The starting design was a 65-residue minibinder with two helices joined by a long, acidic loop, modelled against a winged helix-turn-helix transcriptional regulator from a Chthoniobacterales bacterium. Both helices lay against a largely hydrophobic target surface. All structures and outcomes here are computed predictions, so real binding may differ.

Target: MKCIGPTITTADIKRWKDEVLFSPQLEEFAEFLGLVGNGTRLKIVFLLTEFKELCVCDLAEILDLSVSAVSQQLARLRTFGLLKSRRENQTIFYSIADTRNVKLLKGRFDRILEDHSAQ

Starting binder: SYEAMYYFLREALRQILRPLVAANNADDDDGDDDRDGFFSSDEDIIDFLSDVIADFIYYFLSSLQ

The binder's first helix ran from target Trp16 past Leu33 to Arg41. Its second covered target Phe29, Leu42 and Leu105, with a salt bridge to Arg108.

The first design was F38L/Y59W. Binder Phe38 had touched target Ile112 and His116, and binder Tyr59 had hydrogen-bonded to target Arg100. Predicted binding improved, making this the current lead. Leu38 met target Phe46 and Ile112, while Trp59 lay against target Gln25 and Arg100. Either nonpolar fit may have helped.

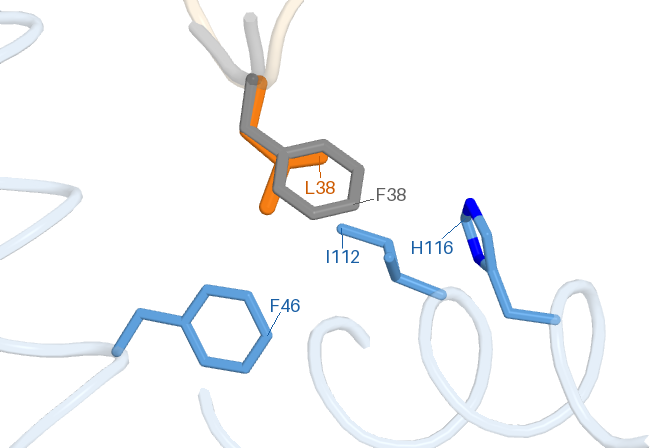
F38L beside target Phe46, Ile112 and His116, with the old side chain gray, the new one orange and target residues blue. The close-ups each come from a single predicted structure, whose polar contacts are dashed; some don't hold up in repeat predictions, and the text doesn't count them.

In Y2F/F8V/L9E/L38V, binder Tyr2 had been free, Phe8 had touched target Trp16 and Leu21, Leu9 target Val20, and Leu38 target Phe46 and Ile112. This ranked far lower. Val38 kept both partners, but Phe2, Val8 and Glu9 made no lasting contact, suggesting that the first helix had lost hydrophobic support.

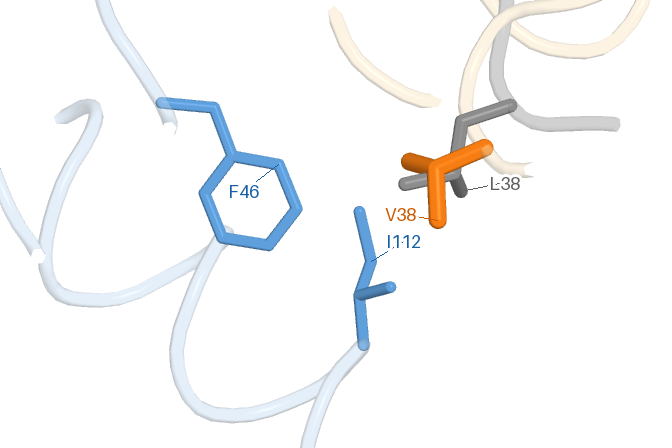
L38V with target Phe46 and Ile112.

D28E/D55S altered two polar links, from binder Asp28 to target Asn38 and binder Asp55 to target Arg108. Predicted binding was reduced. The longer Glu28 found no partner and Ser55 only grazed target Leu104, so losing the hydrogen bond, the salt bridge or both probably mattered.

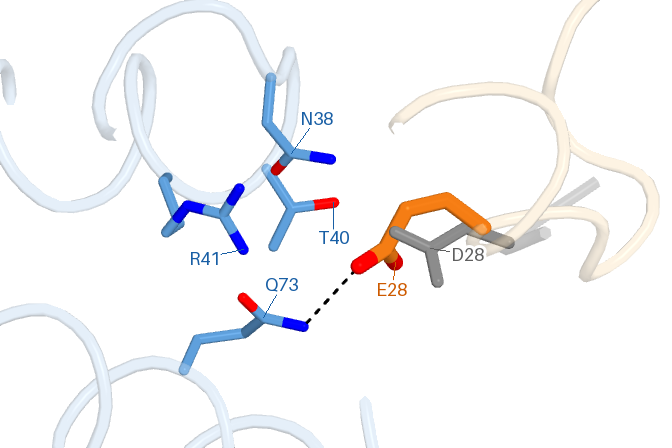
D28E near target Asn38, Thr40, Arg41 and Gln73.

Next came L13Y/I16L/G31A/D34R. Of these binder residues, only Leu13 had engaged the target, at Leu26, Phe29 and Leu33. The design ranked higher and became the current lead. Tyr13 kept those neighbours, added target Ala30 and hydrogen-bonded to the target's Leu26 backbone, while Leu16 also reached Ala30. Ala31 and Arg34 stayed clear, making the helix changes the likelier cause.

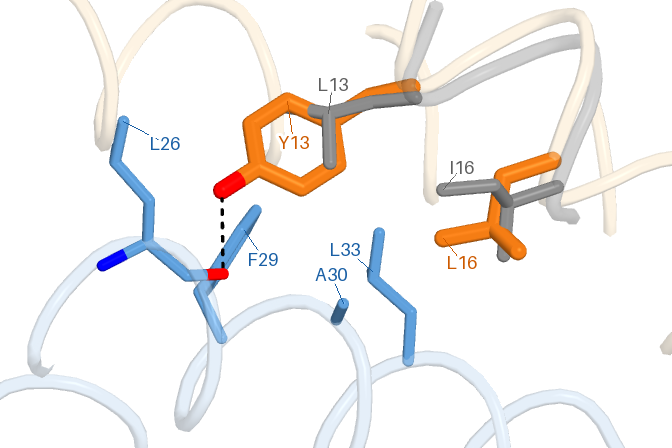
L13Y/I16L with target Leu26, Phe29, Ala30 and Leu33.

P19R/D32P replaced two binder residues with no regular target contact. The result was a predicted gain, and both changes were carried forward. Neither new residue engaged the target, so the contacts offer little explanation. Removing a helix proline and placing one in the loop may have steadied the binder.

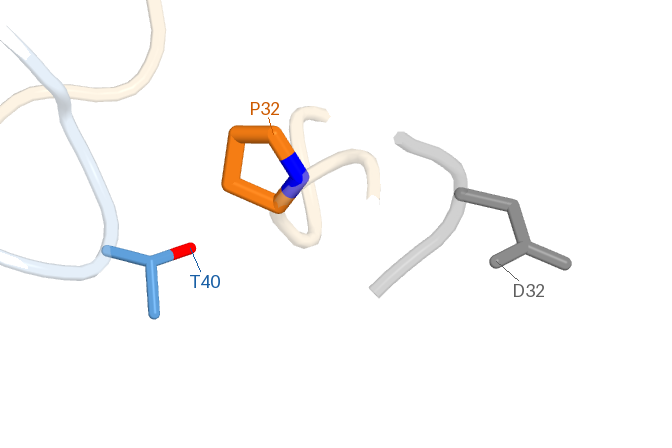
D32P near target Thr40, with the old binder laid onto the new pose.

Before L17F/F48Y, binder Leu17 had grazed target Leu33, and binder Phe48 had nestled among target Leu42, Leu105, Arg108, Phe109 and Ile112. Predicted binding fell sharply. Phe17 met target Leu33 and Gly34, and Tyr48 gained backbone hydrogen bonds, but binder Tyr13 lost its own. The added bulk may have disturbed the first helix's fit.

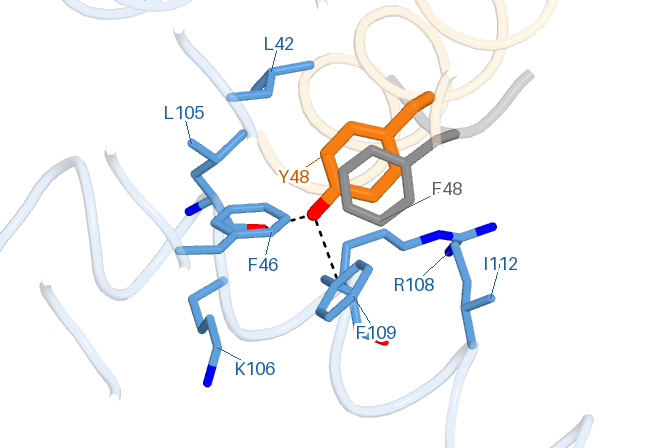
F48Y among target Leu42, Phe46, Leu105, Arg108, Phe109 and Ile112.

L38Y/F39L/F48E/L64R changed the three binder residues gathered around target Ile112, plus Leu64, which touched target Glu19. It ranked lower. Tyr38 added target Phe109 and Arg64 hydrogen-bonded to target Gln25, but Leu39 lost target Phe109 and Ile112. Glu48 paired with target Arg108 as binder Asp55 let go, probably a poor trade for hydrophobic burial.

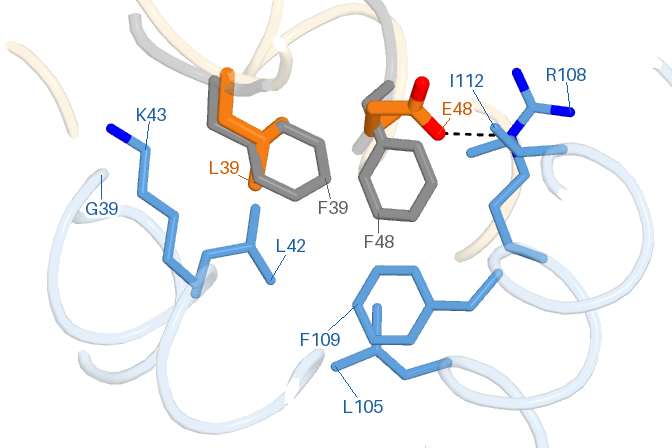
F48E/F39L with target Leu42, Lys43, Arg108, Phe109 and Ile112.

For Y2F/N24M/L49A/D51E, binder Tyr2 had brushed target Arg15, Leu49 had touched target Val36 and Leu42, and Asp51 target Arg108. Binder Asn24 had hydrogen-bonded to target Arg41 and the Gly34 and Gly37 backbone. A large predicted loss followed. Met24 lost those bonds, and Phe2 and Ala49 were out of contact, which apparently outweighed Glu51's new salt bridge to target Arg108.

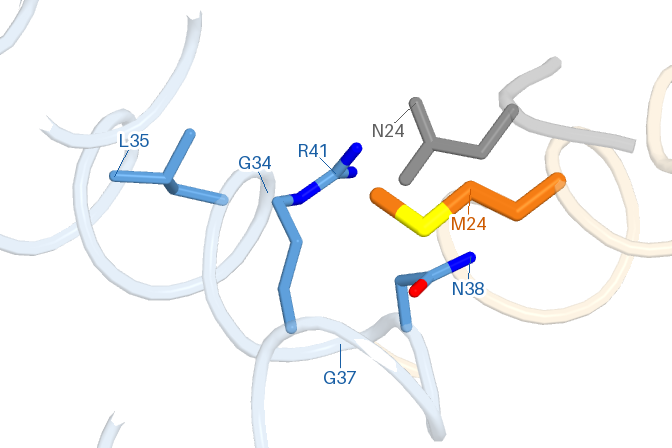
N24M beside target Gly34, Gly37, Asn38 and Arg41.

F39H/F60E replaced binder Phe39, against target Leu42, Lys43, Phe109 and Ile112, and binder Phe60, against target Val20, Ser23, Gln25 and Leu26. This was predicted to impair binding. His39 disengaged, as did binder Leu38, and Glu60 instead paired with target Arg100. Both patches seem to prefer nonpolar cover.

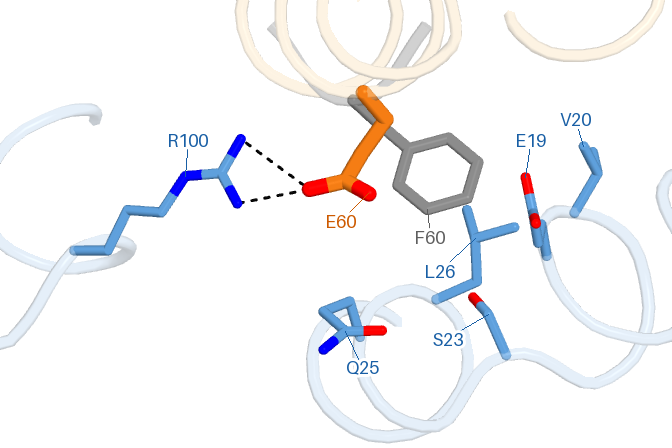
F60E with target Val20, Ser23, Gln25, Leu26 and Arg100.

D55P/L64F changed the binder's salt-bridge partner for target Arg108 and its contact with target Glu19. The design ranked much lower. Phe64 added target Val20, but the salt bridge vanished, the pose shifted and binder Tyr13 left target Leu26 and Phe29. Proline may have distorted the second helix.

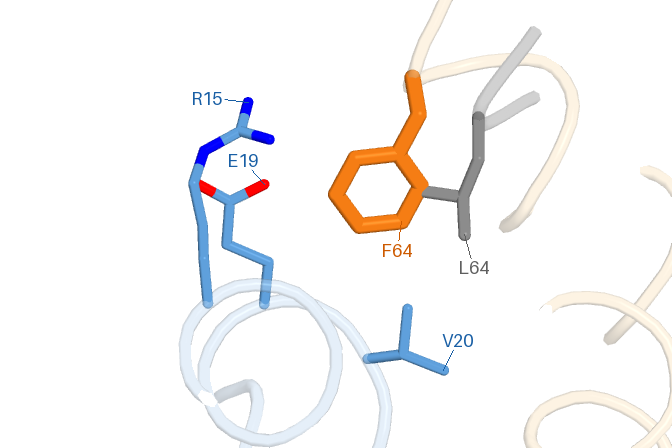
L64F near target Arg15, Glu19 and Val20.

Y2W/V21E/F39L/F56L involved binder Tyr2 near target Arg15, Val21 against target Gly37, Phe39 over target Leu42 and Phe109, and Phe56 against target Leu26, Phe29 and Leu104. Predicted binding was greatly reduced. The binder could not be placed reliably, so any reason is speculative, though shrinking two aromatics and putting a charge against glycine could each hurt.

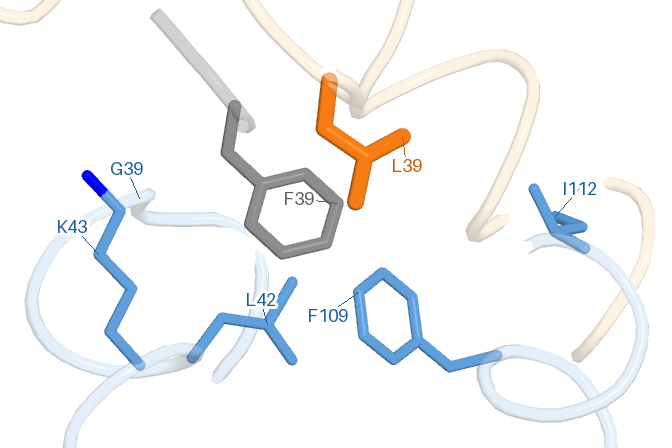
F39L with target Gly39, Leu42, Lys43, Phe109 and Ile112.

In F39H/L49W, binder Phe39 had covered the patch around target Phe109, and binder Leu49 had touched target Val36 and Leu42. This ranked far lower, with no dependable binding arrangement. The earlier His39 design had lost less, so crowding by tryptophan is a plausible contributor.

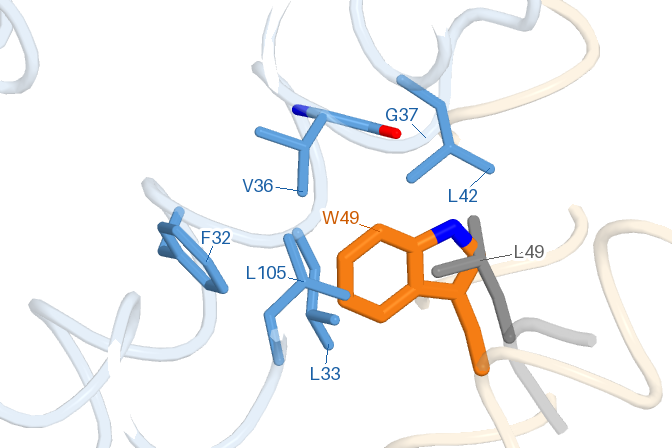
L49W among target Phe32, Leu33, Val36, Leu42 and Leu105.

L17F/I45Q changed binder Leu17, lightly touching target Leu33, and binder Ile45, resting against target Gly37 and Gly39. The predicted loss was large. Phe17 met target Leu33 and Gly37, Gln45 hydrogen-bonded to the target's Gly37 backbone, and binder Val52 lost target Phe29. Both Phe17 designs fared badly, hinting at limited room, though that change was never tried alone.

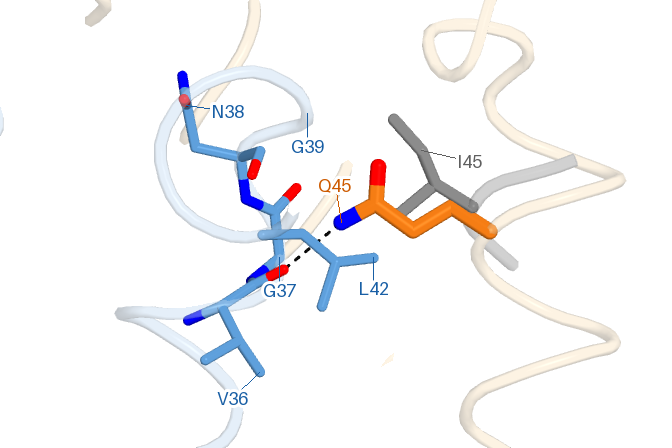
I45Q beside target Val36, Gly37, Gly39 and Leu42.

With L16E/F39M/D51A/W59D, the old binder residues had touched target Ala30, the Phe109 patch, Arg108 and Arg100, respectively. Predicted binding was reduced. Ala51 retained its contact, but Glu16 disengaged, Met39 kept only target Leu42, and Asp59 merely skimmed target Arg100 and Leu104. Less nonpolar coverage probably contributed.

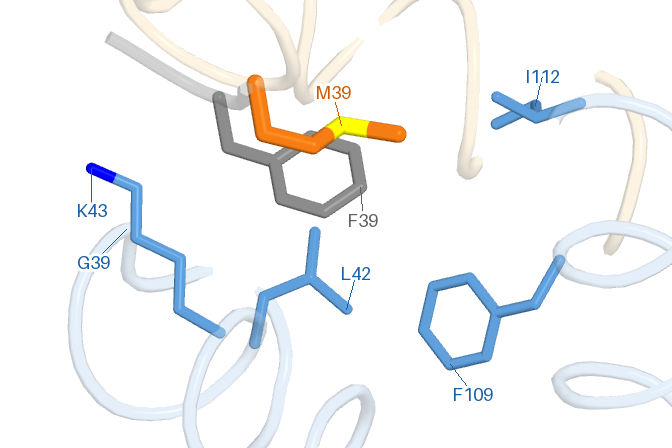
F39M with target Leu42, Lys43, Phe109 and Ile112.

F48W/V52I enlarged binder Phe48, in the pocket around target Leu105, and binder Val52, against target Phe29, Leu105 and Arg108. It ranked lower. All their partners remained and Ile52 added target Leu104, so the contacts do not explain the loss. The site may already have been full.

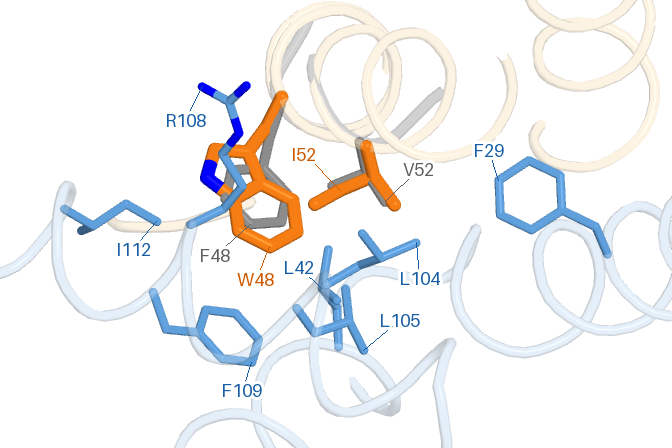
F48W/V52I with target Phe29, Leu42, Leu104, Leu105, Arg108, Phe109 and Ile112.

Y13V/V52D/I53Y/F60Y altered binder Tyr13, Val52 and Ile53, all touching target Phe29, and binder Phe60, beside target Leu26. It was predicted to impair binding severely, and its placement was uncertain. Burying aspartate or losing Tyr13's ring and hydrogen bond could have been responsible.

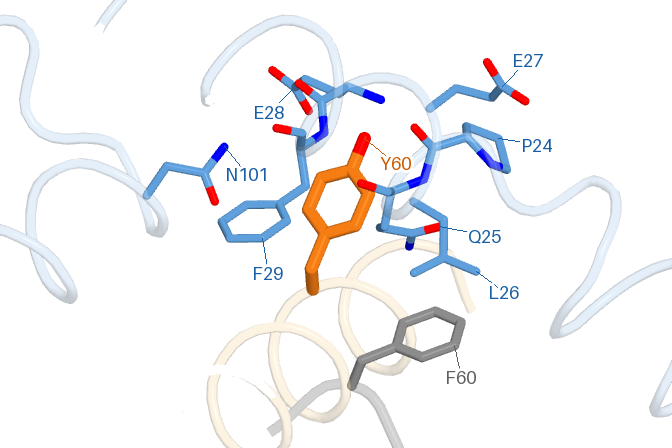
F60Y near target Gln25, Leu26 and Phe29, with the variant laid onto the earlier design's pose.

In M5I/L38R/I45L/F48Y, binder Met5 had touched target Trp16, Leu38 target Phe46 and Ile112, Ile45 target Gly37 and Gly39, and Phe48 the pocket around target Leu105. The outcome was a predicted loss. Ile5 kept its partner, Leu45 met target Gly37 and Asn38, and Tyr48 hydrogen-bonded to the target's Leu105 backbone. However, Arg38 disengaged and binder positions 39 and 48 both lost target Phe109, probably weakening that hydrophobic cluster.

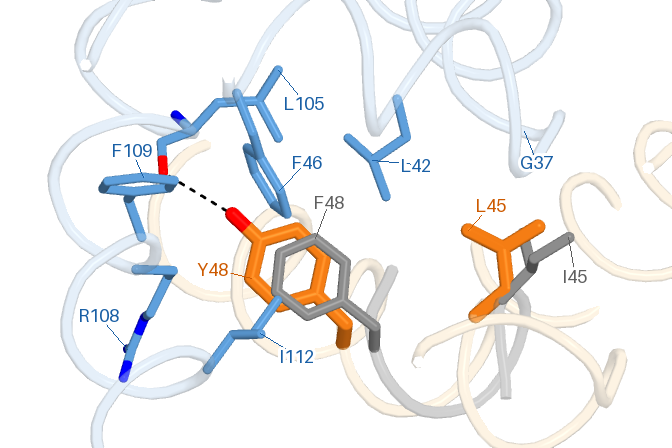
F48Y/I45L with target Gly37, Leu42, Leu105, Phe109 and Ile112.

The best design overall combined F38L/Y59W, L13Y/I16L/G31A/D34R and P19R/D32P. It ranked far higher than the start, with a confidently predicted interface.

Final binder: SYEAMYYFLREAYRQLLRRLVAANNADDDDAPDRRDGLFSSDEDIIDFLSDVIADFIYWFLSSLQ

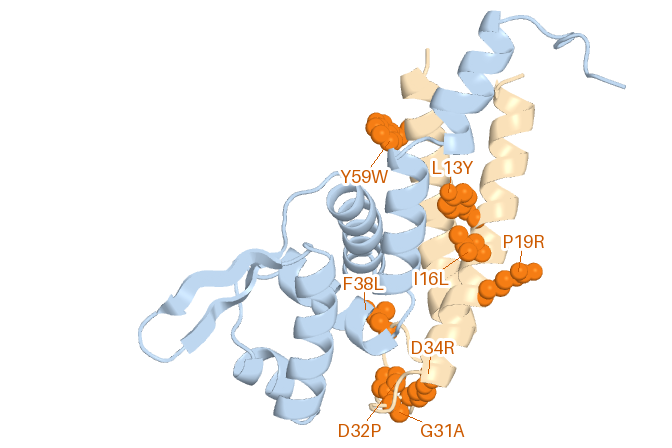
The final complex, with the target pale blue, the binder pale orange and side chains that differ from the start as orange spheres.

Since changes always came in groups, individual preferences remain inferences. The predictions favor a closely fitted hydrophobic face. Binder Leu38, Phe39 and Phe48 covered the target patch formed by Leu42, Phe46, Leu105, Phe109 and Ile112. Binder Val52, Ile53, Phe56 and Phe60 covered the region around target Leu26 and Phe29, joined by Tyr13, whose hydroxyl could reach the target backbone. Aliphatic side chains suited binder positions 16, 21, 45 and 49, and tryptophan suited 59.

Around that face, the predictions favor keeping short polar side chains: binder Asn24 for target Arg41 and the nearby glycine backbone, binder Asp28 for target Asn38, and binder Asp55 for target Arg108. They disfavor charges in the hydrophobic patches, replacing binder Phe39 or Phe48, extra bulk at binder positions 17, 49 and 52, and proline within a helix, even when the design gains a hydrogen bond or salt bridge.